# Nanobody swaps against a LuxR C-terminal-related regulator

The target was a LuxR C-terminal-related transcriptional regulator from the Rhizobium/Agrobacterium group, possibly a single domain of the full protein.

Target sequence: MSSSYAQFLLSPPQQHEKLDVADEAIVQLLIEGATAKEIAETLSVSARTVEHRIERLKTRYGARNTVHLIAMLVTAHAEKMAEPKQG

Starting nanobody (VHH): QVQLVESGGGLVQPGGSLRLSCAASGSISSTSFFGWYRQAPGKQRELVAHINGVGSTAYADSVKGRFTISRDNAKNTVYLQMNSLKPEDTAVYYCNEIGKFRYDPSAGRRKPYGSWGQGTQVTVSS

The predicted pose of the binder on its target:
Amino acid sequence: MSSSYAQFLLSPPQQHEKLDVADEAIVQLLIEGATAKEIAETLSVSARTVEHRIERLKTRYGARNTVHLIAMLVTAHAEKMAEPKQG
Amino acid sequence: QVQLVESGGGLVQPGGSLRLSCAASGSISSTSFFGWYRQAPGKQRELVAHINGVGSTAYADSVKGRFTISRDNAKNTVYLQMNSLKPEDTAVYYCNEIGKFRYDPSAGRRKPYGSWGQGTQVTVSS
């Protein structure tokens, strides 16, 4: 499971700030199939906070909806798993 | 089920270093990822670093460049190397597996896998 290739698949060609630790965790948990409530419990934040962060992720990656975002993230994850190992 | 036990905390002066360990009682899955959290007195627990099964890491801005999370799957252990410690790093530190859930009959729903341990105290004071 990896977060870095999700950024590249959405082709945000702009210089944009790296995801913070919470957004990175949300991306990984979405790839694992977690609901917003489950993510909220994992991260010790409200479900509303998680939903707001997901909306920002959709905008950042150009996703039309959350299902599209997850599909983009899963595809990026699968491509990273096919690459050489890293330290 | 896997139990996670934190250790390595202590009292250090500002600028000092500590290495925390999170030992698992059983095998850890290569697809699971782990986080280090901290909870200062009167504050909510916050995620400060995580590492996934392929070694990718992320950090809160407040610790980036100073803390390094790593994992040794052969030893079933996750580490947090903390350098350049500051008084604001004072907290109880916890590790937990991220992305695993189990049904909790008392809540009637899935909850994060395992329970929070006692943690390990880190105190940074001059």
């Amino acid at each position: 499971m990896s977060s870095s290739y999700a950024q590249f698949l959405l082709s945000p060609p702009q210089q944009h700030e790296k995801l913070d630790v919470a957004d990175e965790a949300i991306v990984q948990l979405l790839i694992e199939g977690a609901t917003a409530k489950e993510i909220a419990e994992t991260l010790s934040v409200s479900a509303r906070t998680v939903e707001h962060r997901i909306e920002r992720l959709k905008t950042r990656y150009g996703a039309r909806n959350t299902v599209h975002l997850i599909a983009m993230l899963v595809t990026a994850h699968a491509e990273k798993m096919a690459e050489p190992k890293q330290g | 089920q896997v139990q996670l036990v934190e250790s390595g905390g202590g009292l250090v002066q500002p600028g000092g270093s500590l290495r925390l360990s999170c030992a698992a009682s059983g095998s850890i899955s290569s697809t699971s990822f782990f986080g280090w959290y901290r909870q200062a007195p009167g504050k909510q627990r916050e995620l400060v670093a995580h590492i996934n099964g392929v070694g990718s890491t992320a950090y809160a801005d407040s610790v980036k460049g100073r803390f390094t999370i790593s994992r040794d799957n052969a030893k079933n252990t996750v580490y947090l190397q903390m350098n350049s410690l500051k008084p604001e790093d004072t907290a109880v530190y916890y590790c937990n597996e991220i992305g695993k859930f189990r049904y909790d009959p008392s809540a009637g729903r899935r909850k994060p896998y395992g329970s929070w341990g006692q943690g390990t105290q880190v105190t940074v004071s001059s």

The site was mostly helical. One part ran from target Leu19 and Asp20, in a loop, through Val21, Glu24, Ala25, Gln28 and Leu29. The other included Ala34, Lys37, Glu38, Glu41, Thr42, Leu43 and Ser44.

All structures and binding outcomes here were computed, and none was measured in an experiment. Every swap was made in the binder, numbered sequentially rather than by an antibody scheme. Each candidate was compared with the parent, meaning the best design up to that point.

## p.Ala58Leu, p.Arg109Trp and p.Pro112Arg

This candidate was predicted to bind far worse than the starting design, which remained the parent. In the parent, CDR2 Ala58 lay against target Val21 and Glu24. In CDR3, Arg109 formed a salt bridge with target Glu41, and Pro112 rested on the same glutamate. The candidate could not be placed reliably on the target, so no single swap could be blamed.

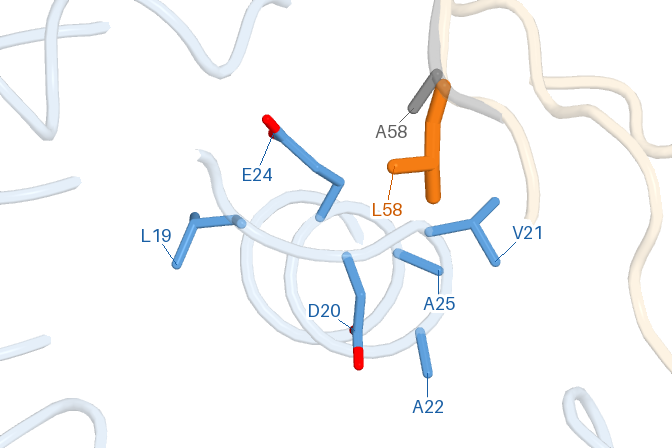
The p.Ala58Leu swap, laid onto the parent's pose near target Val21 and Glu24, with the old side chain gray, the new one orange and target residues blue. These views use one predicted model apiece and draw its polar contacts as dashes; the text counts only contacts that most of the models share.

## p.His50Met

With p.His50Met, the nanobody was predicted to bind better. CDR2 His50 had hydrogen-bonded to the backbone of target Val21 and Ala25. Methionine gave up those bonds but still touched target Glu24 and Ala25, and binder Tyr59 gained a backbone-to-backbone hydrogen bond with target Val21. A flexible, nonpolar side chain may have fitted this helix face more comfortably. The candidate became the parent.

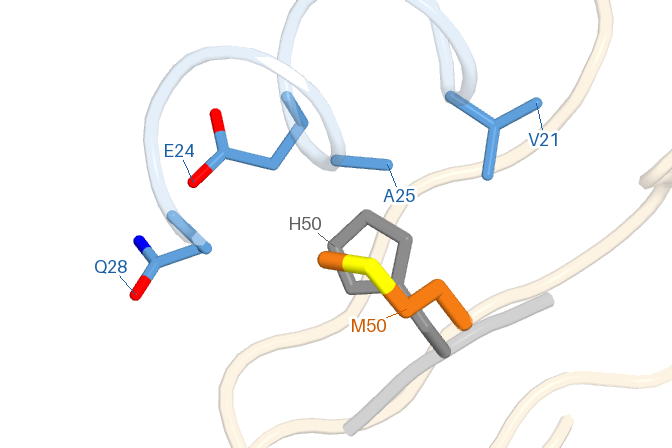
The p.His50Met swap beside target Val21, Glu24, Ala25 and Gln28.

## p.Met50Phe and p.Phe101Arg

The pair was predicted to bind far worse and was dropped. Phe50 met target Ala25 and Gln28 instead of Glu24 and Ala25. CDR3 Phe101 had covered target Leu29, Ala34 and Glu38, whereas arginine found no lasting partner. The pose moved, and binder Tyr59 lost its backbone bond. Putting a charge on a partly hydrophobic patch was a plausible cause, though the rigid ring at 50 could also have contributed.

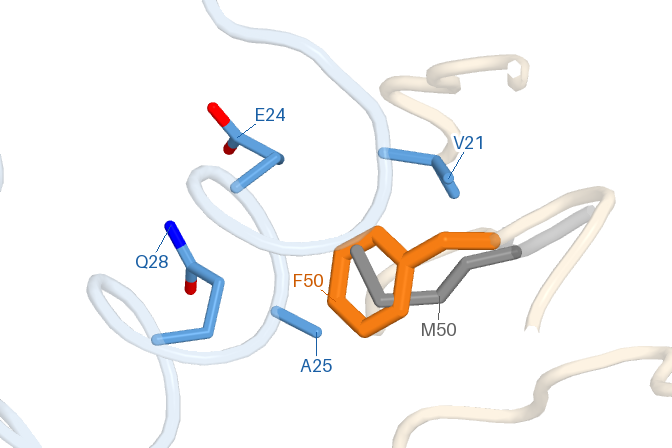
The p.Met50Phe swap beside target Glu24, Ala25 and Gln28.

## p.Met50His, p.Ala58Tyr and p.Arg110Tyr

Predicted binding was much worse here, and the parent was kept. The swaps undid the methionine, put a large ring where Ala58 met target Val21 and Glu24, and removed the arginine that paired with target Glu38 from CDR3. No dependable pose emerged to show which mattered most.

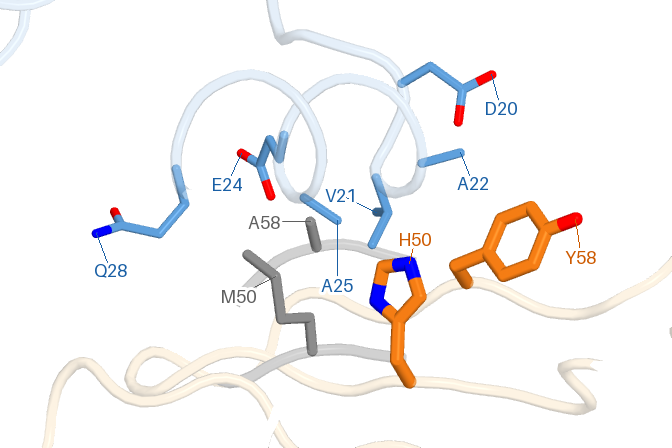
The p.Met50His and p.Ala58Tyr swaps near target Val21, Glu24 and Ala25.

## p.Thr31Ser, p.Tyr59Thr and p.Tyr113Ala

These swaps gave a candidate predicted to bind better, and all were carried forward. Neither CDR1 position 31 nor CDR3 position 113 held a stable target contact before or after. In CDR2, Thr59 kept the backbone bond to target Val21. Framework Asp61 came close to target Asp20, a pairing of like charges that would normally be unfavorable. The contacts did not explain the gain.

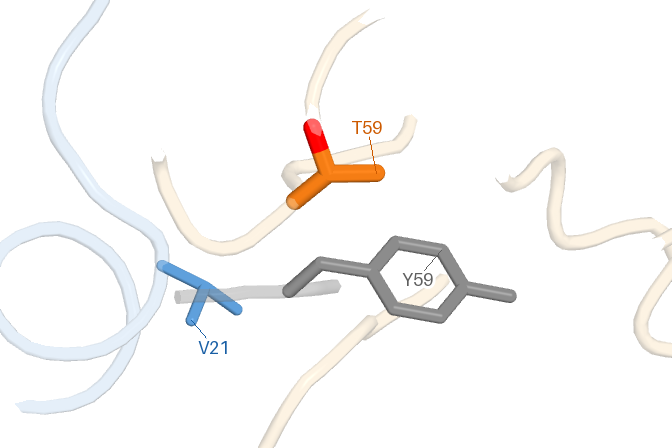
The p.Tyr59Thr swap beside target Val21.

## p.Phe33Thr and p.Val54Ala

This candidate was also predicted to bind better, and it replaced the parent. CDR1 Phe33 had simply leaned on target Gln28. Threonine kept that contact and added a hydrogen bond, as a hydroxyl can with an amide. CDR2 position 54 had no consistent partner as valine or alanine. The new bond was the likelier explanation, although the swaps were not tested separately.

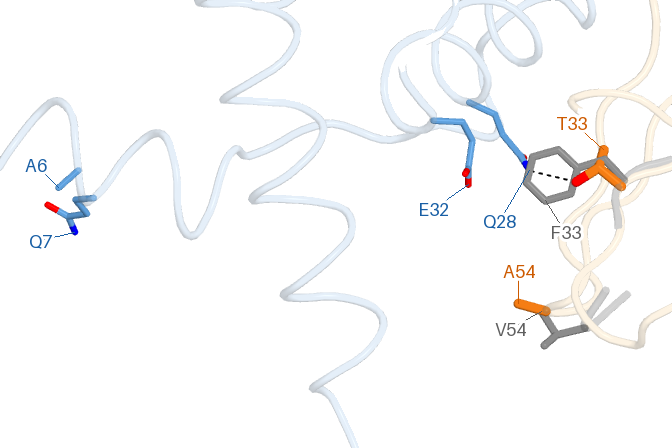
The p.Phe33Thr and p.Val54Ala swaps with target Ala6, Gln7, Gln28 and Glu32.

## p.Phe101Tyr, p.Arg110Tyr and p.Pro112Gly

Together these CDR3 swaps were predicted to bind far worse and were set aside. Tyr101 kept only target Ala34 from the phenylalanine's patch. Tyr110 grazed target Glu38 without a salt bridge, and Gly112 left target Glu41. Hydrogen bonds from binder Thr33, Thr59 and Asp61 also vanished, the last a backbone bond to target Asp20. The disturbance seemed to have spread well beyond the loop.

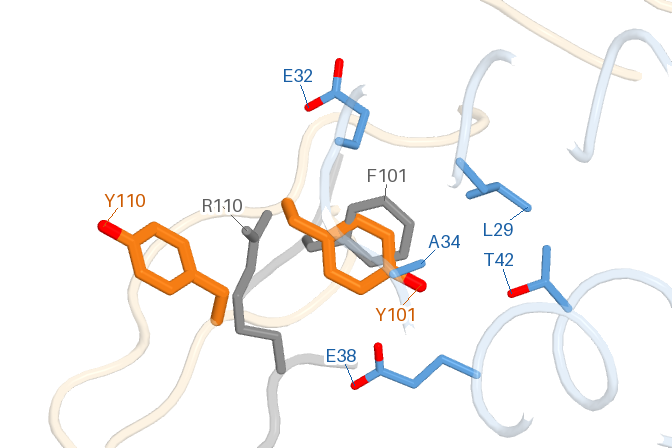
The p.Phe101Tyr and p.Arg110Tyr swaps near target Leu29, Ala34 and Glu38, with the parent laid onto the new pose.

## p.Lys111Asn

On its own, p.Lys111Asn was predicted to bind far worse, so lysine stayed. CDR3 Lys111 had only brushed target Glu41, and asparagine had no regular contact. Binder Asn52 gained contact with target Gln28, but binder Asp61 lost its hold on target Asp20. Such a slight direct contact hardly accounted for so large a drop. The lysine may have helped through its charge or by shaping the loop.

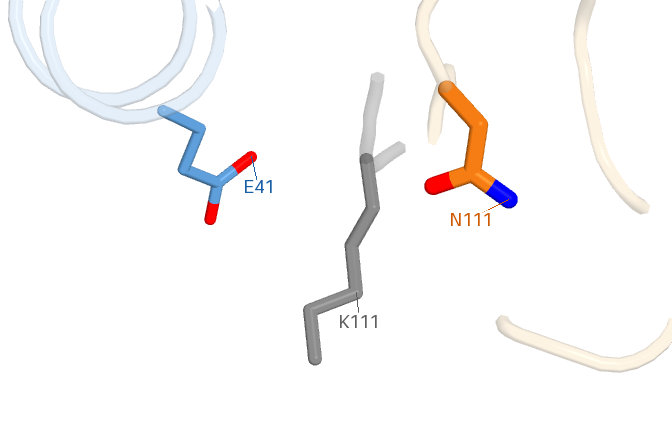
The p.Lys111Asn swap near target Glu41.

## p.Ala58Val

The valine candidate was predicted to bind far worse and was not kept. Val58 touched target Val21 and Glu24 just as alanine had. However, binder Met50 lost the contact it had by then with target Val21, and the backbone bonds of binder Thr59 and Asp61 broke. A new contact between binder Pro112 and target Thr42 did not compensate. The branched side chain probably held the two backbones apart.

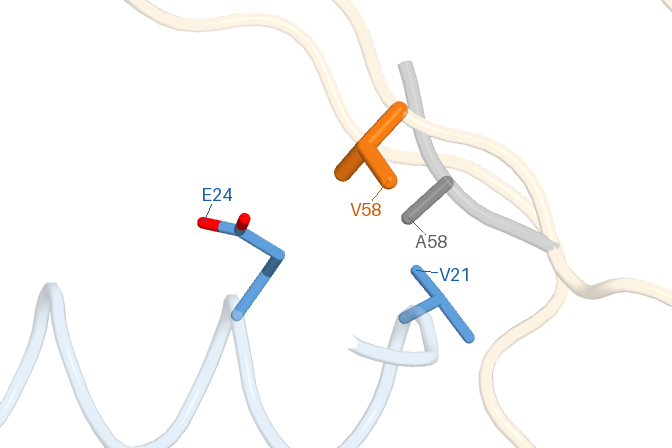
The p.Ala58Val swap against target Val21 and Glu24.

## p.Lys111Gln

Glutamine at 111 was predicted to bind worse, leaving the parent unchanged. Like asparagine, it lost the light touch on target Glu41, and binder Asp61 again came away from target Asp20. Both neutral amides fell short, consistent with a role for positive charge near this acidic helix.

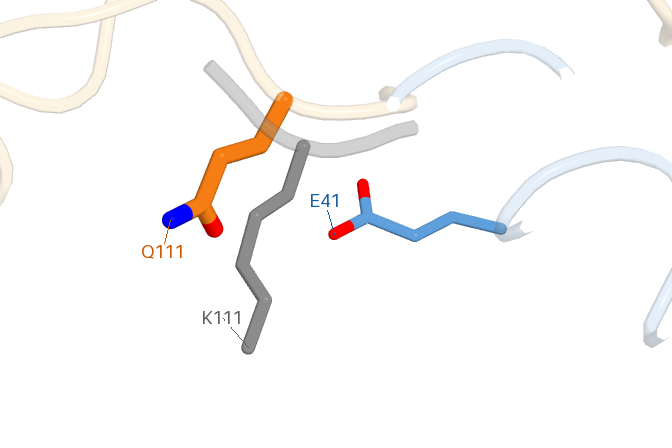
The p.Lys111Gln swap near target Glu41.

## p.Ala58Val, p.Arg109Lys and p.Lys111Arg

The combination was predicted to bind far worse and was discarded. Arg111 made a salt bridge with target Glu41, but Lys109 lost the arginine's contacts with target Glu41 and Lys37. Val58 still met target Val21 and Glu24, and the backbone bonds of binder Thr59 and Asp61 were again missing. Since p.Ala58Val alone had caused a large drop, little could be concluded about the CDR3 swaps.

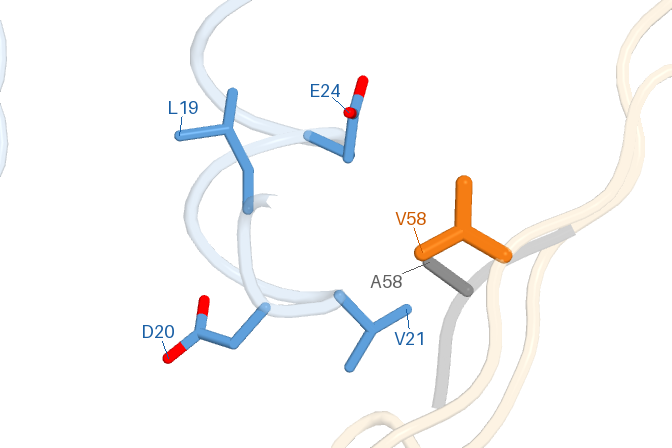
The p.Ala58Val swap near target Leu19, Asp20, Val21 and Glu24.

## p.Phe101Tyr and p.Pro112Val

Far worse binding was predicted for this pair, and the parent stood. Tyr101 reached target Ala34 and Glu38 but not Leu29, and Val112 did not retain the proline's contact with target Glu41. Binder Arg109 gained a salt bridge with target Glu38, while binder Asp61 left target Asp20. Losing nonpolar contact and the proline's rigidity may both have hurt.

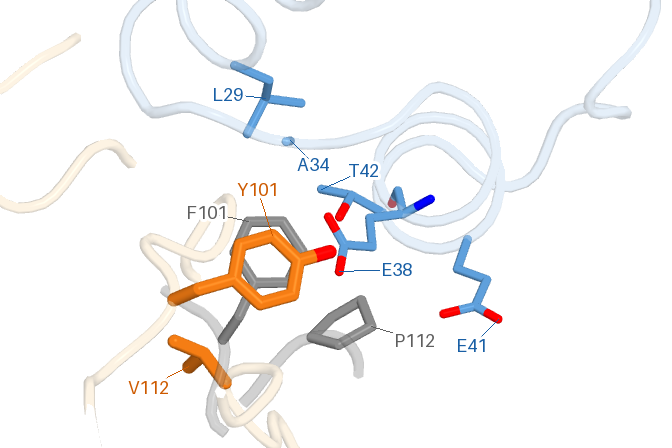
The p.Phe101Tyr and p.Pro112Val swaps near target Leu29, Ala34, Glu38 and Glu41.

## p.Arg109Ile and p.Lys111Val

This candidate was predicted to bind much worse and went no further. Neither branched, nonpolar side chain engaged the target, so the salt bridge to target Glu41 was gone. Binder Thr33 and Asp61 lost their hydrogen bonds too. Removing Arg109 relieved its like-charge approach to target Lys37, but that apparently mattered less than losing positive charge beside the glutamates.

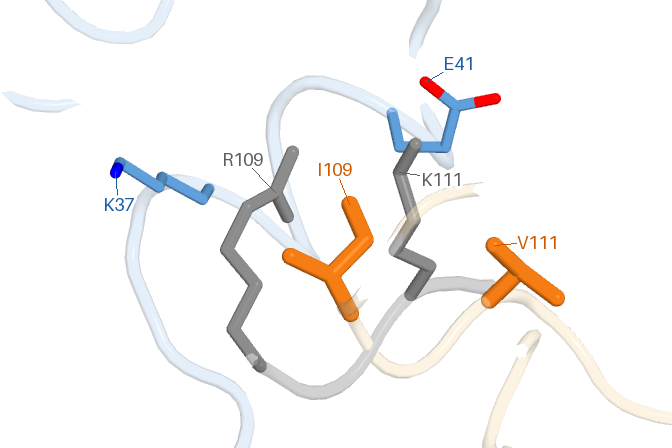
The p.Arg109Ile and p.Lys111Val swaps near target Lys37 and Glu41.

## p.Gly99Arg and p.Arg110Lys

These swaps were predicted to bind far worse and were not adopted. In CDR3, Gly99 had skimmed target Leu29, and arginine did little more than skim Leu29 and Thr42. Lys110 kept the positive charge but not the salt bridge to target Glu38. Framework Tyr37 lost its hydrogen bond to the backbone of target Thr42, and binder Phe101 left target Leu29. Bulk at 99 or the shorter reach at 110 could have been responsible.

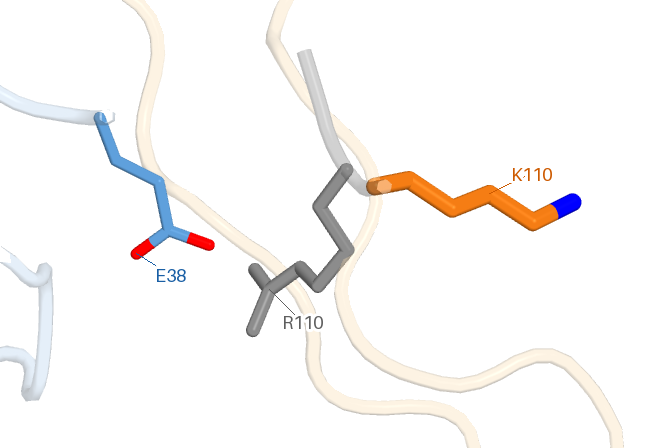
The p.Arg110Lys swap near target Glu38.

## p.Thr59Ile

With isoleucine at 59, the design was predicted to bind worse, and threonine was retained. The backbone bond to target Val21 gave way to faint contact with target Asp20 and Val21. Binder Asp61 lost target Asp20, and binder Ile98 lost target Thr42. Tyrosine and threonine had both supported the bond, so size alone did not explain its loss.

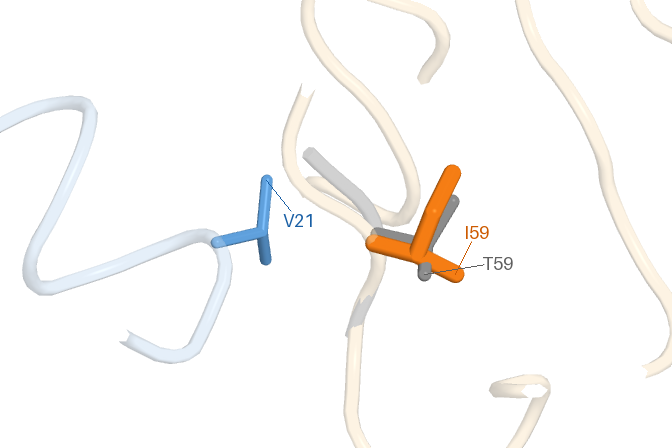
The p.Thr59Ile swap beside target Val21.

## p.Gly99Asp, p.Arg110Asn and p.Pro112Ala

The prediction was far worse binding, and the parent carried on. Asp99 brought a negative charge near target Glu32, Asn110 lost the salt bridge to target Glu38, and Ala112 lost contact with target Glu41. Making CDR3 more negative probably suited this acidic surface poorly, though the effects could not be separated.

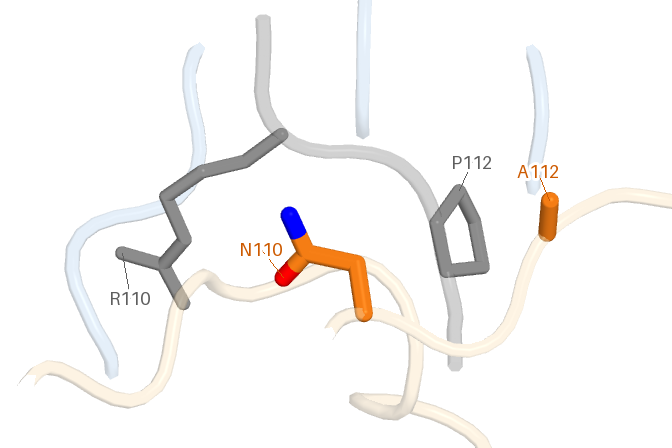
The p.Arg110Asn and p.Pro112Ala swaps, with the parent laid onto the new pose and no target residue near enough to draw.

## p.Asn52His, p.Ala58Pro and p.Phe101Tyr

This candidate was predicted to bind worse and was passed over. CDR2 His52 sat more fully on target Gln28 than asparagine had, and Pro58 kept contact with target Val21 and Glu24. Tyr101 hydrogen-bonded to target Thr42 and the backbone of Glu38, yet again missed target Leu29. The added bonds did not bring a net gain, and the contacts left the cause uncertain.

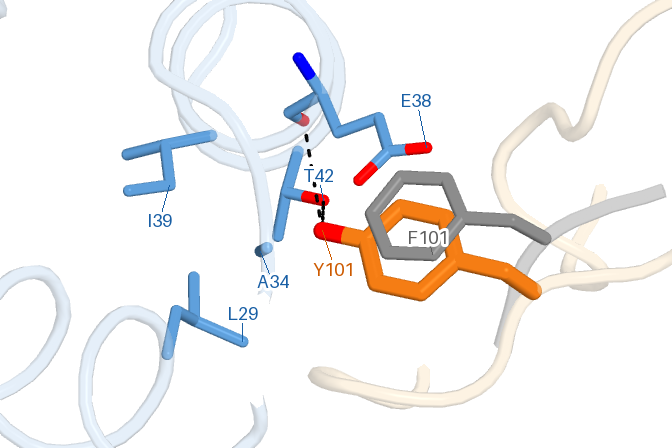
The p.Phe101Tyr swap among target Leu29, Ala34, Glu38 and Thr42.

## p.Ile98Tyr and p.Lys111Arg

Predicted binding became far worse with these swaps, and neither was kept. CDR3 Ile98 had sat on target Leu29 and Thr42. Tyrosine added target Ala25, and Arg111 formed a salt bridge with target Glu41. However, binder Tyr37 lost its bond to target Thr42, and binder Asp61 left target Asp20. The larger ring may have wedged the surfaces apart, although it was never tried alone.

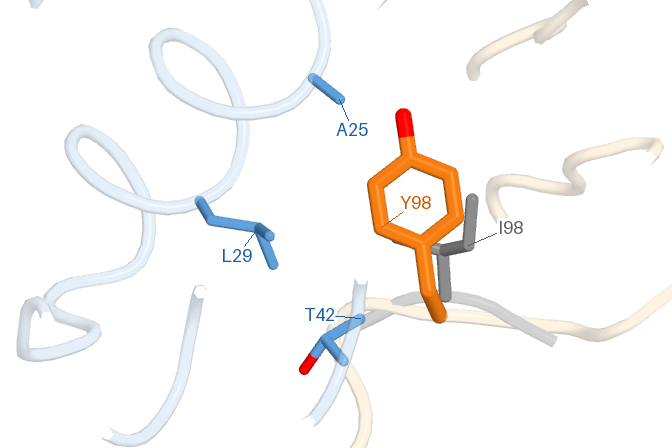
The p.Ile98Tyr swap against target Ala25, Leu29 and Thr42.

## p.Ala58Met and p.Arg109His

The candidate was predicted to bind far worse, so the parent held. Met58 still touched target Val21 and Glu24, but hydrogen bonds from binder Thr33, Thr59 and Asp61 were lost. His109, shorter and mostly neutral, only grazed target Glu41. Crowding at 58 and the missing salt bridge were both plausible causes.

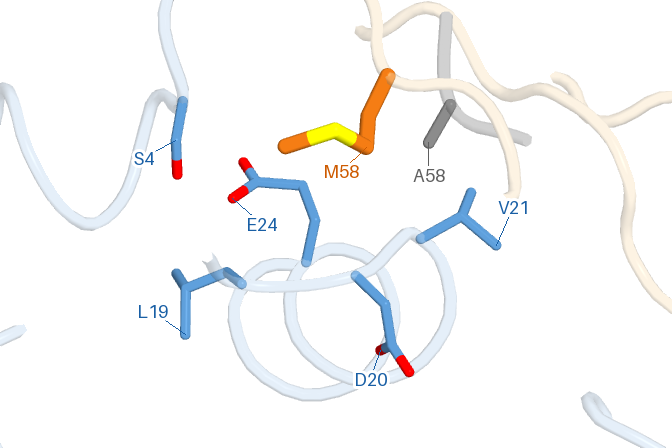
The p.Ala58Met swap near target Asp20, Val21 and Glu24.

## The resulting design

The best design carried p.Thr31Ser, p.Phe33Thr, p.His50Met, p.Val54Ala, p.Tyr59Thr and p.Tyr113Ala. It was predicted to bind far better than the start, with moderate confidence in the modelled interface.

Final sequence: QVQLVESGGGLVQPGGSLRLSCAASGSISSSSTFGWYRQAPGKQRELVAMINGAGSTATADSVKGRFTISRDNAKNTVYLQMNSLKPEDTAVYYCNEIGKFRYDPSAGRRKPAGSWGQGTQVTVSS

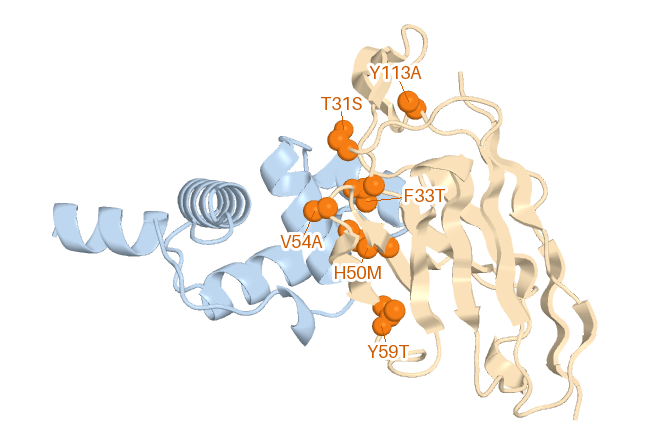
The whole final complex, with the target pale blue, the binder pale orange and side chains that differ from the start as orange spheres.

## What the target wants from a binder

Around target Asp20 to Ala25, the predictions favored a close fit: flexible, nonpolar Met50, small Ala58 and framework Leu47 against target Val21. Backbone hydrogen bonds from binder Thr59 and Asp61 completed this edge and were often missing in poorer candidates.

In the middle, they favored a small hydrogen-bonding side chain, binder Thr33, at target Gln28, and hydrophobic Ile98 and Phe101 over target Leu29. Framework Tyr37 supplied a hydrogen bond to the backbone of target Thr42.

At target Glu38 and Glu41, they favored binder Arg110 and Arg109 for salt bridges, with Lys111 and Pro112 alongside. Evidence for the arginines and the proline came only from combined swaps.

The predictions argued against anything larger than alanine at binder position 58, isoleucine at 59 and neutral residues at 111. Less directly, they also disfavored bulk at 98, charge at 99, added polarity at 101 and loss of positive charge from CDR3.